The target is a PqqD family protein from a Betaproteobacteria bacterium.

Target sequence: MENEVARGFPEFHTAGFGGPVTIPVKRLDGLILRKVQQDLLLLDTESHQIHQLNETASFIWDNWEQVPDPVEIARLLAQKFDVEEQVVLNDVSAMVGRLRELKLLVV

Starting nanobody, numbered sequentially along the chain: QVQLVESGGGLVQPGGRLRLSCAASGFTSTPYFTQWYRQSPGTERELVAAIADDGSQTDYGDSVKGRFTISRDNAKTTVYLEMNSLKPEDTATYYCSAYSGGRSYWGRGTQVTVSS

Co-folded model of the target and the binder:
Amino acid sequence: MENEVARGFPEFHTAGFGGPVTIPVKRLDGLILRKVQQDLLLLDTESHQIHQLNETASFIWDNWEQVPDPVEIARLLAQKFDVEEQVVLNDVSAMVGRLRELKLLVV
Amino acid sequence: QVQLVESGGGLVQPGGRLRLSCAASGFTSTPYFTQWYRQSPGTERELVAAIADDGSQTDYGDSVKGRFTISRDNAKTTVYLEMNSLKPEDTATYYCSAYSGGRSYWGRGTQVTVSS
Repeated sequence: MENEVARGFPEFHTAGFGGPVTIPVKRLDGLILRKVQQDLLLLDTESHQIHQLNETASFIWDNWEQVPDPVEIARLLAQKFDVEEQVVLNDVSAMVGRLRELKLLVV
Repeated sequence: QVQLVESGGGLVQPGGRLRLSCAASGFTSTPYFTQWYRQSPGTERELVAAIADDGSQTDYGDSVKGRFTISRDNAKTTVYLEMNSLKPEDTATYYCSAYSGGRSYWGRGTQVTVSS
């Protein structure tokens, strides 16, 4: 007997998130963006807050659509700045967490 | 001294139009964001419209989309809110806000009243 539910794609575990969870995506509605030097300013028109993302957070934001994975982002940043991946991964993981708290990365 | 001065408010009939102005002075460069907010007595302040300093991006509150247009002049010292098809629900004090130098600045507001 075939199970219609079992015919779908299996759930995937993604690096940096654990378990079968929805990968957060960039929130694009209700945001106005302005690049200022190495930083990104975001006006959140829903919360009325303005966020200033430093170079690391801006890199995460700019690359998240293609690379929704903190480990891979950290690898790219480590290559860009010629630094150890583990040091960068700690910073990236913290920044991803903050972006989720600010509801700039959403599920 | 940084100042934002709103003008153009007044009494208008339903279906009418108004143009609000927000004149900025004392800034060393165009504020990165300029916004219009409104507030009626007993309600929370709500975003009406926002514009980036280069004019490339705008956003609107859902209740005003398609009726209001935010813009700025060529000299980038004044931001406008063109208000069309006005409704009694649009009655509020309209405030201009601008973000520059890591902080937000606010005007004193201009009253818009839509009534027959």

All structures and binding effects here are computed estimates that only experiments could confirm.

## Mutant 1

What does F33I + D59N do to the nanobody?

Prediction: The effect is strongly negative. In the parent sequence, F33 in CDR1 rests on target I32, R34, L41, L42, L43 and I50, while D59 in CDR2 touches target I32 and hydrogen-bonds to T45. The mutant cannot be placed reliably. Losing the ring's broad hydrophobic surface, the acid's charge, or both could be responsible.

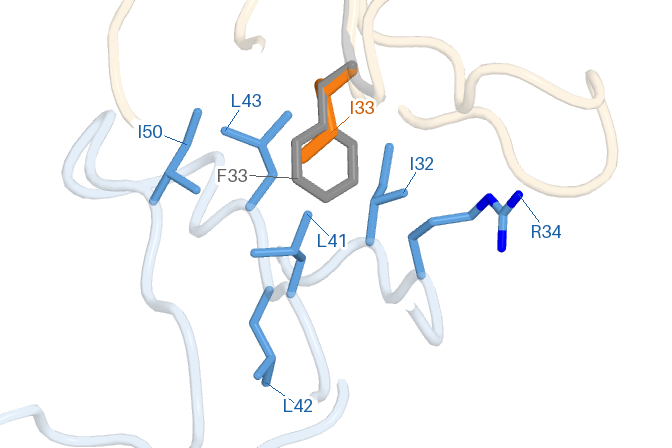
F33I is overlaid on the parent pose near target I32, R34, L41 and L43, with the old side chain gray, the new one orange and target residues blue. The close-ups each come from a single predicted structure, whose polar contacts are dashed; only those that persist from model to model count as bonds in the text.

## Mutant 2

How does T58Y + D59S compare with the parent sequence?

Prediction: It scores below it, and its placement is uncertain. Binder T58 in CDR2 only grazes target I32, so tyrosine adds bulk at the margin. Serine is shorter than D59 and may not reach target T45.

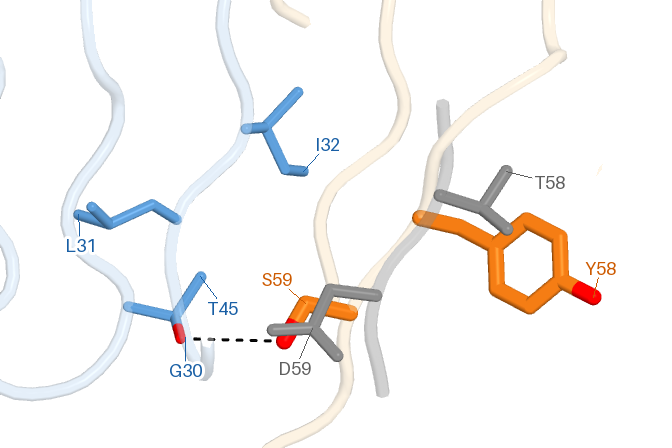
T58Y + D59S is shown with target I32 and T45.

## Mutant 3

What follows from F33D + A50M?

Prediction: The mutant scores far below the parent sequence, with no dependable binding mode. Aspartate puts a charge where binder F33 covers a largely hydrophobic patch. Methionine may also crowd target I32, L43 and T45, which the small A50 in CDR2 just brushes.

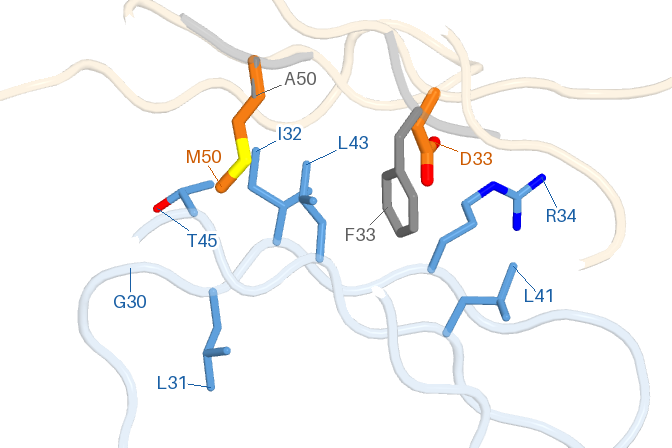
F33D + A50M is overlaid on the parent pose near target I32, L41, L43 and T45.

## Mutant 4

What is the effect of Q35N?

Prediction: It is negative. Binder Q35 in CDR1 lies against target L43. Asparagine keeps the amide but is one carbon shorter, which may weaken that contact, although the modelled complex is too uncertain to tell.

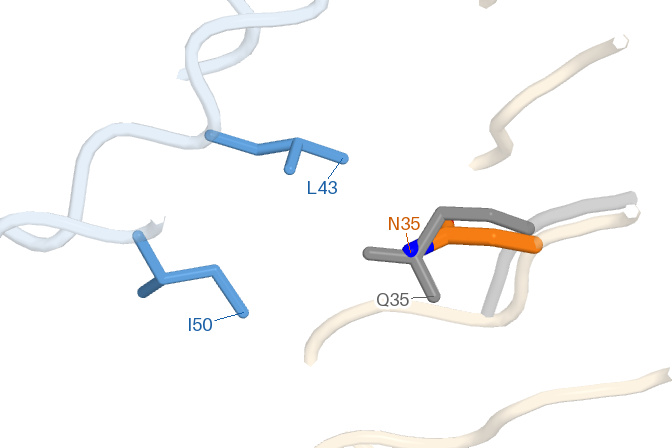
Q35N is shown with target L43 and I50.

## Mutant 5

How does I51V + D53L fare in CDR2?

Prediction: The effect is large and negative, and no reliable complex emerges. Binder I51 hardly meets target I32, but D53 forms a salt bridge with target R34. Leucine cannot pair with that positive charge, making D53L the likelier cause.

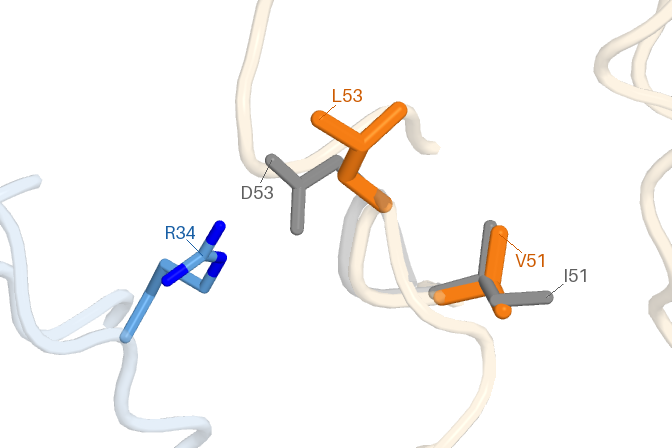
I51V + D53L is overlaid on the parent pose beside target R34.

## Mutant 6

Where does Y32L + G101Q + S104V stand?

Prediction: It scores above the parent sequence and replaces it. In CDR1, Y32 touches target V36 and L41, and leucine keeps both while adding R34. In CDR3, position 101 has no consistent contact before or after, and 104 still only skims target I50. A better fit at 32 is plausible, but none of the mutations is tested alone.

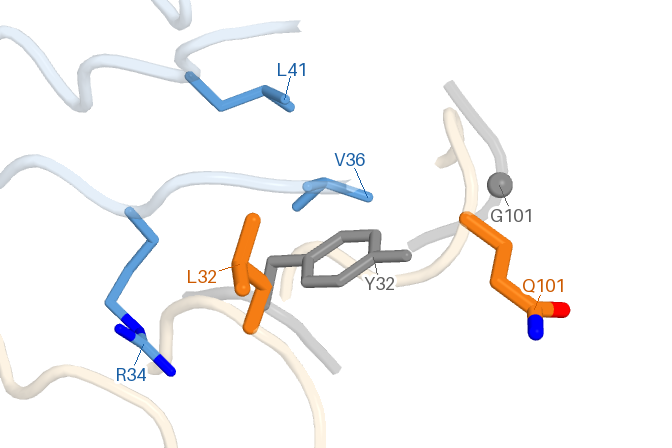
Y32L + G101Q is shown with target R34, V36 and L41.

## Mutant 7

What does L32I + Y99W + V104Q change?

Prediction: The effect is negative. Isoleucine at binder position 32 keeps target R34 and L41 but loses V36, perhaps because it branches closer to the backbone. In CDR3, tryptophan meets the same target L41 and I50 as Y99, and position 104 remains peripheral. The lost V36 contact is the clearest difference, though not a proven cause.

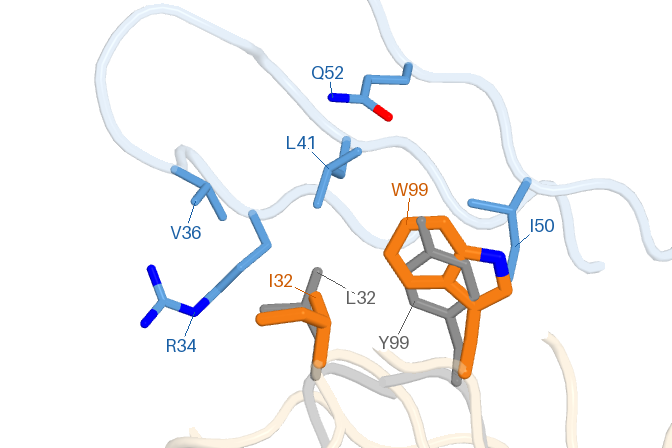
L32I + Y99W is shown with target R34, V36, L41 and I50.

## Mutant 8

What happens with Q57F?

Prediction: This mutant falls far below the parent sequence and has no trustworthy pose. Binder Q57 in CDR2 leans on target I32 and hydrogen-bonds to the backbone of L33. A phenyl ring is bulkier and cannot make that bond, so the site appears to need a polar tip.

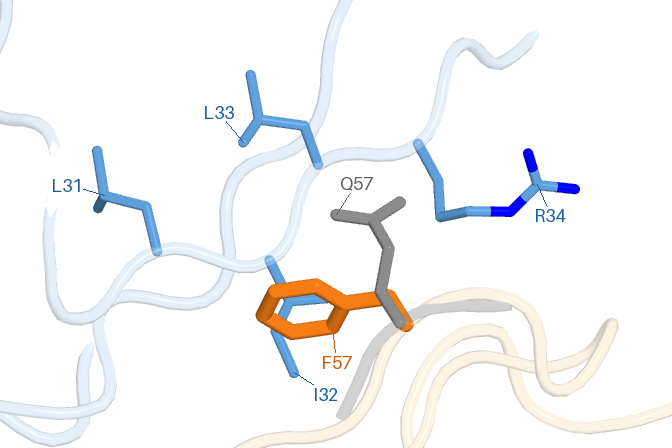
Q57F is overlaid on the parent pose near target I32, L33 and R34.

## Mutant 9

How does F33L + D54E + Q57L score?

Prediction: It lands far below the parent sequence, with its position on the target unresolved. Leucine offers less surface than binder F33 and lacks the hydrogen-bonding amide of Q57. In CDR2, glutamate keeps the charge of D54 but may alter its salt bridge to target R34. Any of these could contribute.

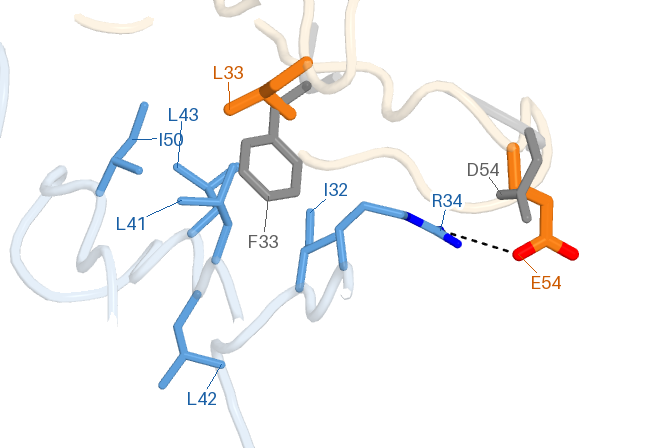
F33L + D54E is shown with target I32, R34, L41 and L43.

## Mutant 10

What comes of L32R + A52G + Y99N?

Prediction: A strongly negative effect results, without a settled binding mode. Arginine at binder position 32 would bring a positive charge next to target R34. Glycine removes the methyl group that A52 in CDR2 sets against R34, and asparagine removes the ring that Y99 lays on target L41 and I50.

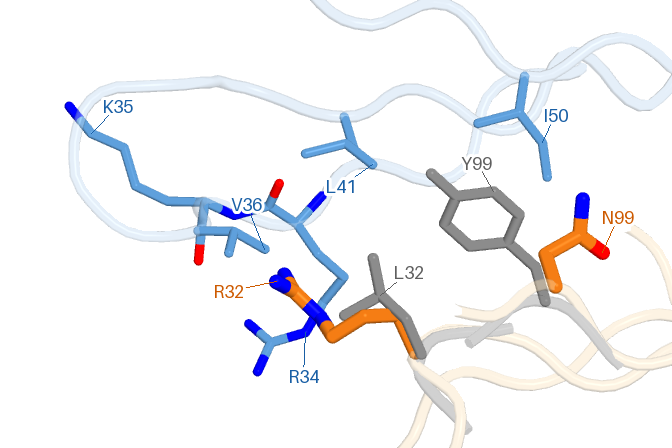
L32R + Y99N is overlaid on the parent pose near target R34, V36, L41 and I50.

## Mutant 11

What is the effect of Q35N + Y99H?

Prediction: It is positive, and this mutant becomes the parent sequence. Histidine keeps a ring on target L41 and I50, while N35 leaves target L43 and just grazes I50. The pose shifts: binder L47 gains target H48, D59 gains L43, and Q57 hydrogen-bonds to R34. Binder F33 loses target L42 and I50, and Y37 loses H48.

Q35N alone is unfavorable in an earlier background, so the gain may come from H99 or from the two smaller side chains together letting the nanobody settle differently.

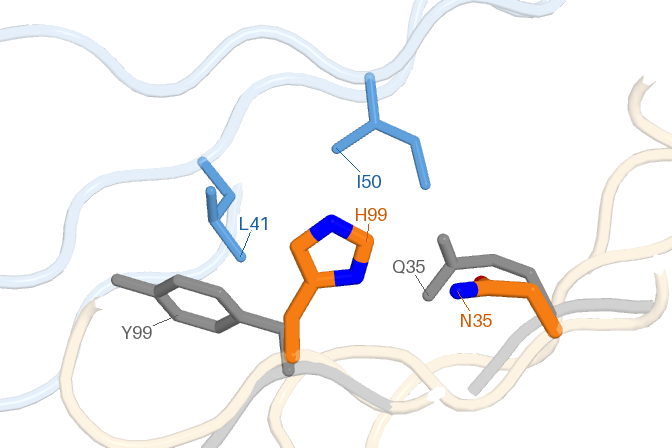
Q35N + Y99H is shown with target L41 and I50, the old binder overlaid on the new pose.

## Mutant 12

What does G102R do in CDR3?

Prediction: The mutant scores above the parent sequence and is carried forward. Binder G102 makes only glancing contact with target Q52. Arginine reaches target Q37, packing against it and hydrogen-bonding to it, and forms a salt bridge with D39. These added interactions probably explain the gain from this single mutation.

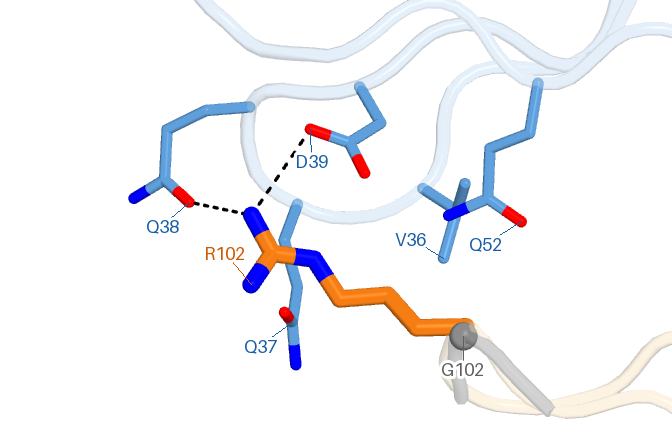
G102R is shown with target Q37, D39 and Q52.

## Mutant 13

How does L32Q + F33W compare?

Prediction: Its effect is strongly negative, and the complex is poorly defined. Binder F33 now sits among target I32, R34, L41, L43 and I50, where tryptophan may be too large. Glutamine also makes position 32 more polar beside target V36 and L41, and the two effects cannot be separated.

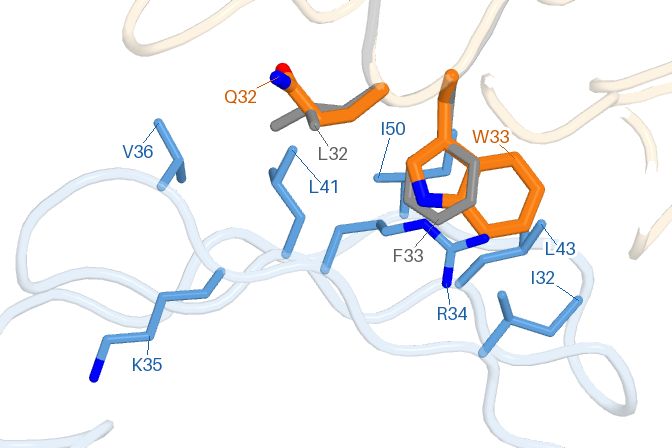
L32Q + F33W is overlaid on the parent pose near target R34, V36, L41 and L43.

## Mutant 14

What follows from F33L + D59E + R102L?

Prediction: The mutant ranks far below the parent sequence and cannot be positioned with confidence. Binder D59 now contacts target L43, T45 and H48, hydrogen-bonding to H48, and glutamate may overshoot that site. The two leucines remove the ring at binder position 33 and the charge that R102 pairs with target D39.

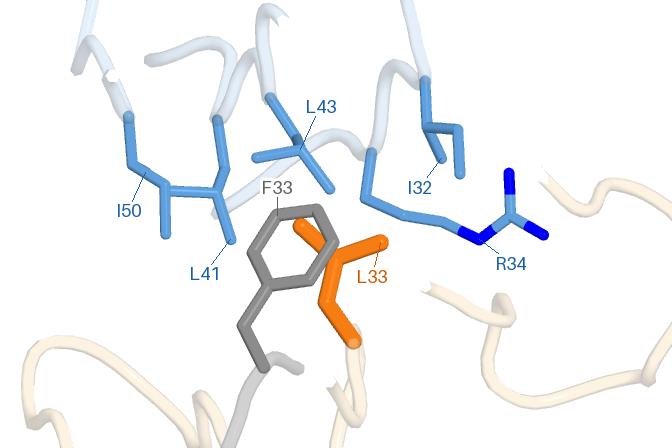
F33L is shown with target I32, R34, L41, L43 and I50.

## Mutant 15

How does D59Y + Q101G fare?

Prediction: The effect is heavily negative, leaving the binding mode in doubt. Tyrosine replaces binder D59, a small acid bonded to target H48, with a large ring. Q101 only brushes target V36, so D59Y is the likelier cause, though glycine could also loosen CDR3.

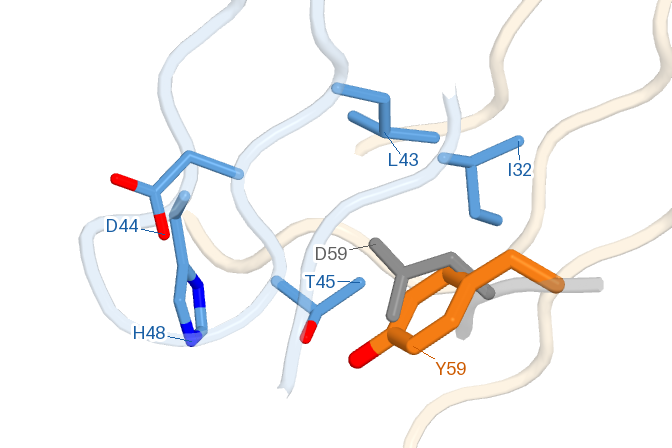
D59Y is shown with target L43, T45 and H48.

## Mutant 16

Where does L32E + R102K stand?

Prediction: It scores above the parent sequence and takes its place. Binder E32 keeps the contacts with target R34, V36 and L41, and its charge may complement R34, although no salt bridge is seen. K102 preserves the salt bridge to target D39 and lies against Q37 and D39. It gives up the hydrogen bond to Q37, but binder Q101 now makes one, and D53 gains packing on target R34. Neither mutation can be credited alone.

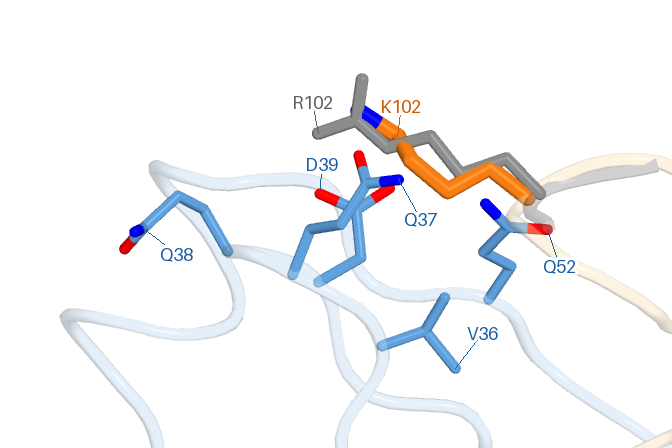
R102K is shown with target Q37 and D39.

## Mutant 17

What is the effect of F33Y?

Prediction: It is strongly negative, with no convincing pose. Tyrosine adds only a hydroxyl to the binder ring that contacts target I32, R34, L41, L43 and I50. This snug, mostly nonpolar site probably lacks room or a hydrogen-bond partner for it.

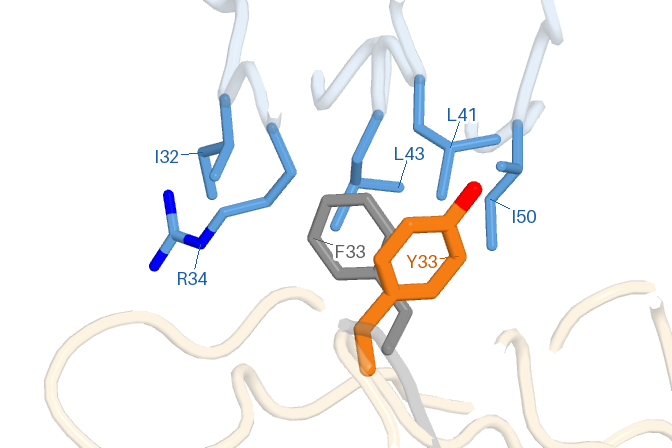
F33Y is overlaid on the parent pose near target I32, R34, L41, L43 and I50.

## What the predictions favor

The best design is mutant 16, which differs from the start by Y32E + Q35N + Y99H + G101Q + G102K + S104V. It scores far above the starting nanobody, and its interface is predicted with confidence.

Final sequence: QVQLVESGGGLVQPGGRLRLSCAASGFTSTPEFTNWYRQSPGTERELVAAIADDGSQTDYGDSVKGRFTISRDNAKTTVYLEMNSLKPEDTATYYCSAHSQKRVYWGRGTQVTVSS

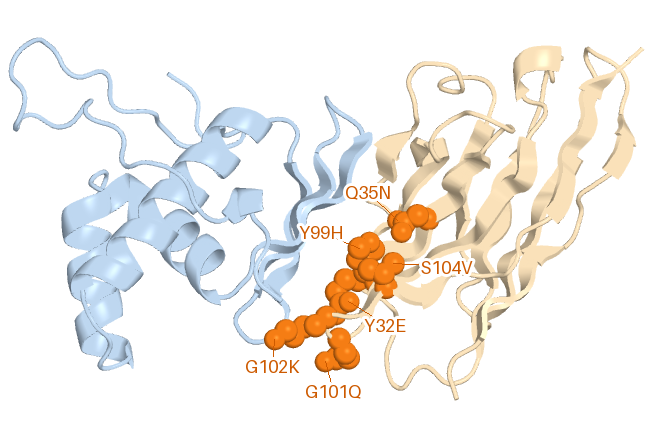
The final complex is shown with the target pale blue, the binder pale orange and the side chains that differ from the start as orange spheres.

The predictions favor phenylalanine at binder position 33, on the hydrophobic strand surface of target I32, L41, L43 and I50. Every mutant that replaces it scores far lower, though only F33Y is tested alone. Beside it, a modest ring such as H99 covers target L41 and I50, accompanied by the short N35. Position 32 accepts leucine or glutamate, both of which touch target R34, V36 and L41.

Around this core, the models favor matched polar groups. Binder D53 and D54 form salt bridges with target R34, and Q57 hydrogen-bonds to it. Target H48 makes hydrogen bonds with binder D59, framework D62 and the backbone of Y60, and packs against L47. In CDR3, lysine or arginine at 102 pairs with target D39, while Q101 bonds to target Q37.

The predictions argue against changing F33 or D59, putting hydrophobic residues at 53, 57 or 102, and placing a positive charge near target R34. Apart from F33Y and Q57F, these warnings rest on combined mutations and are less certain.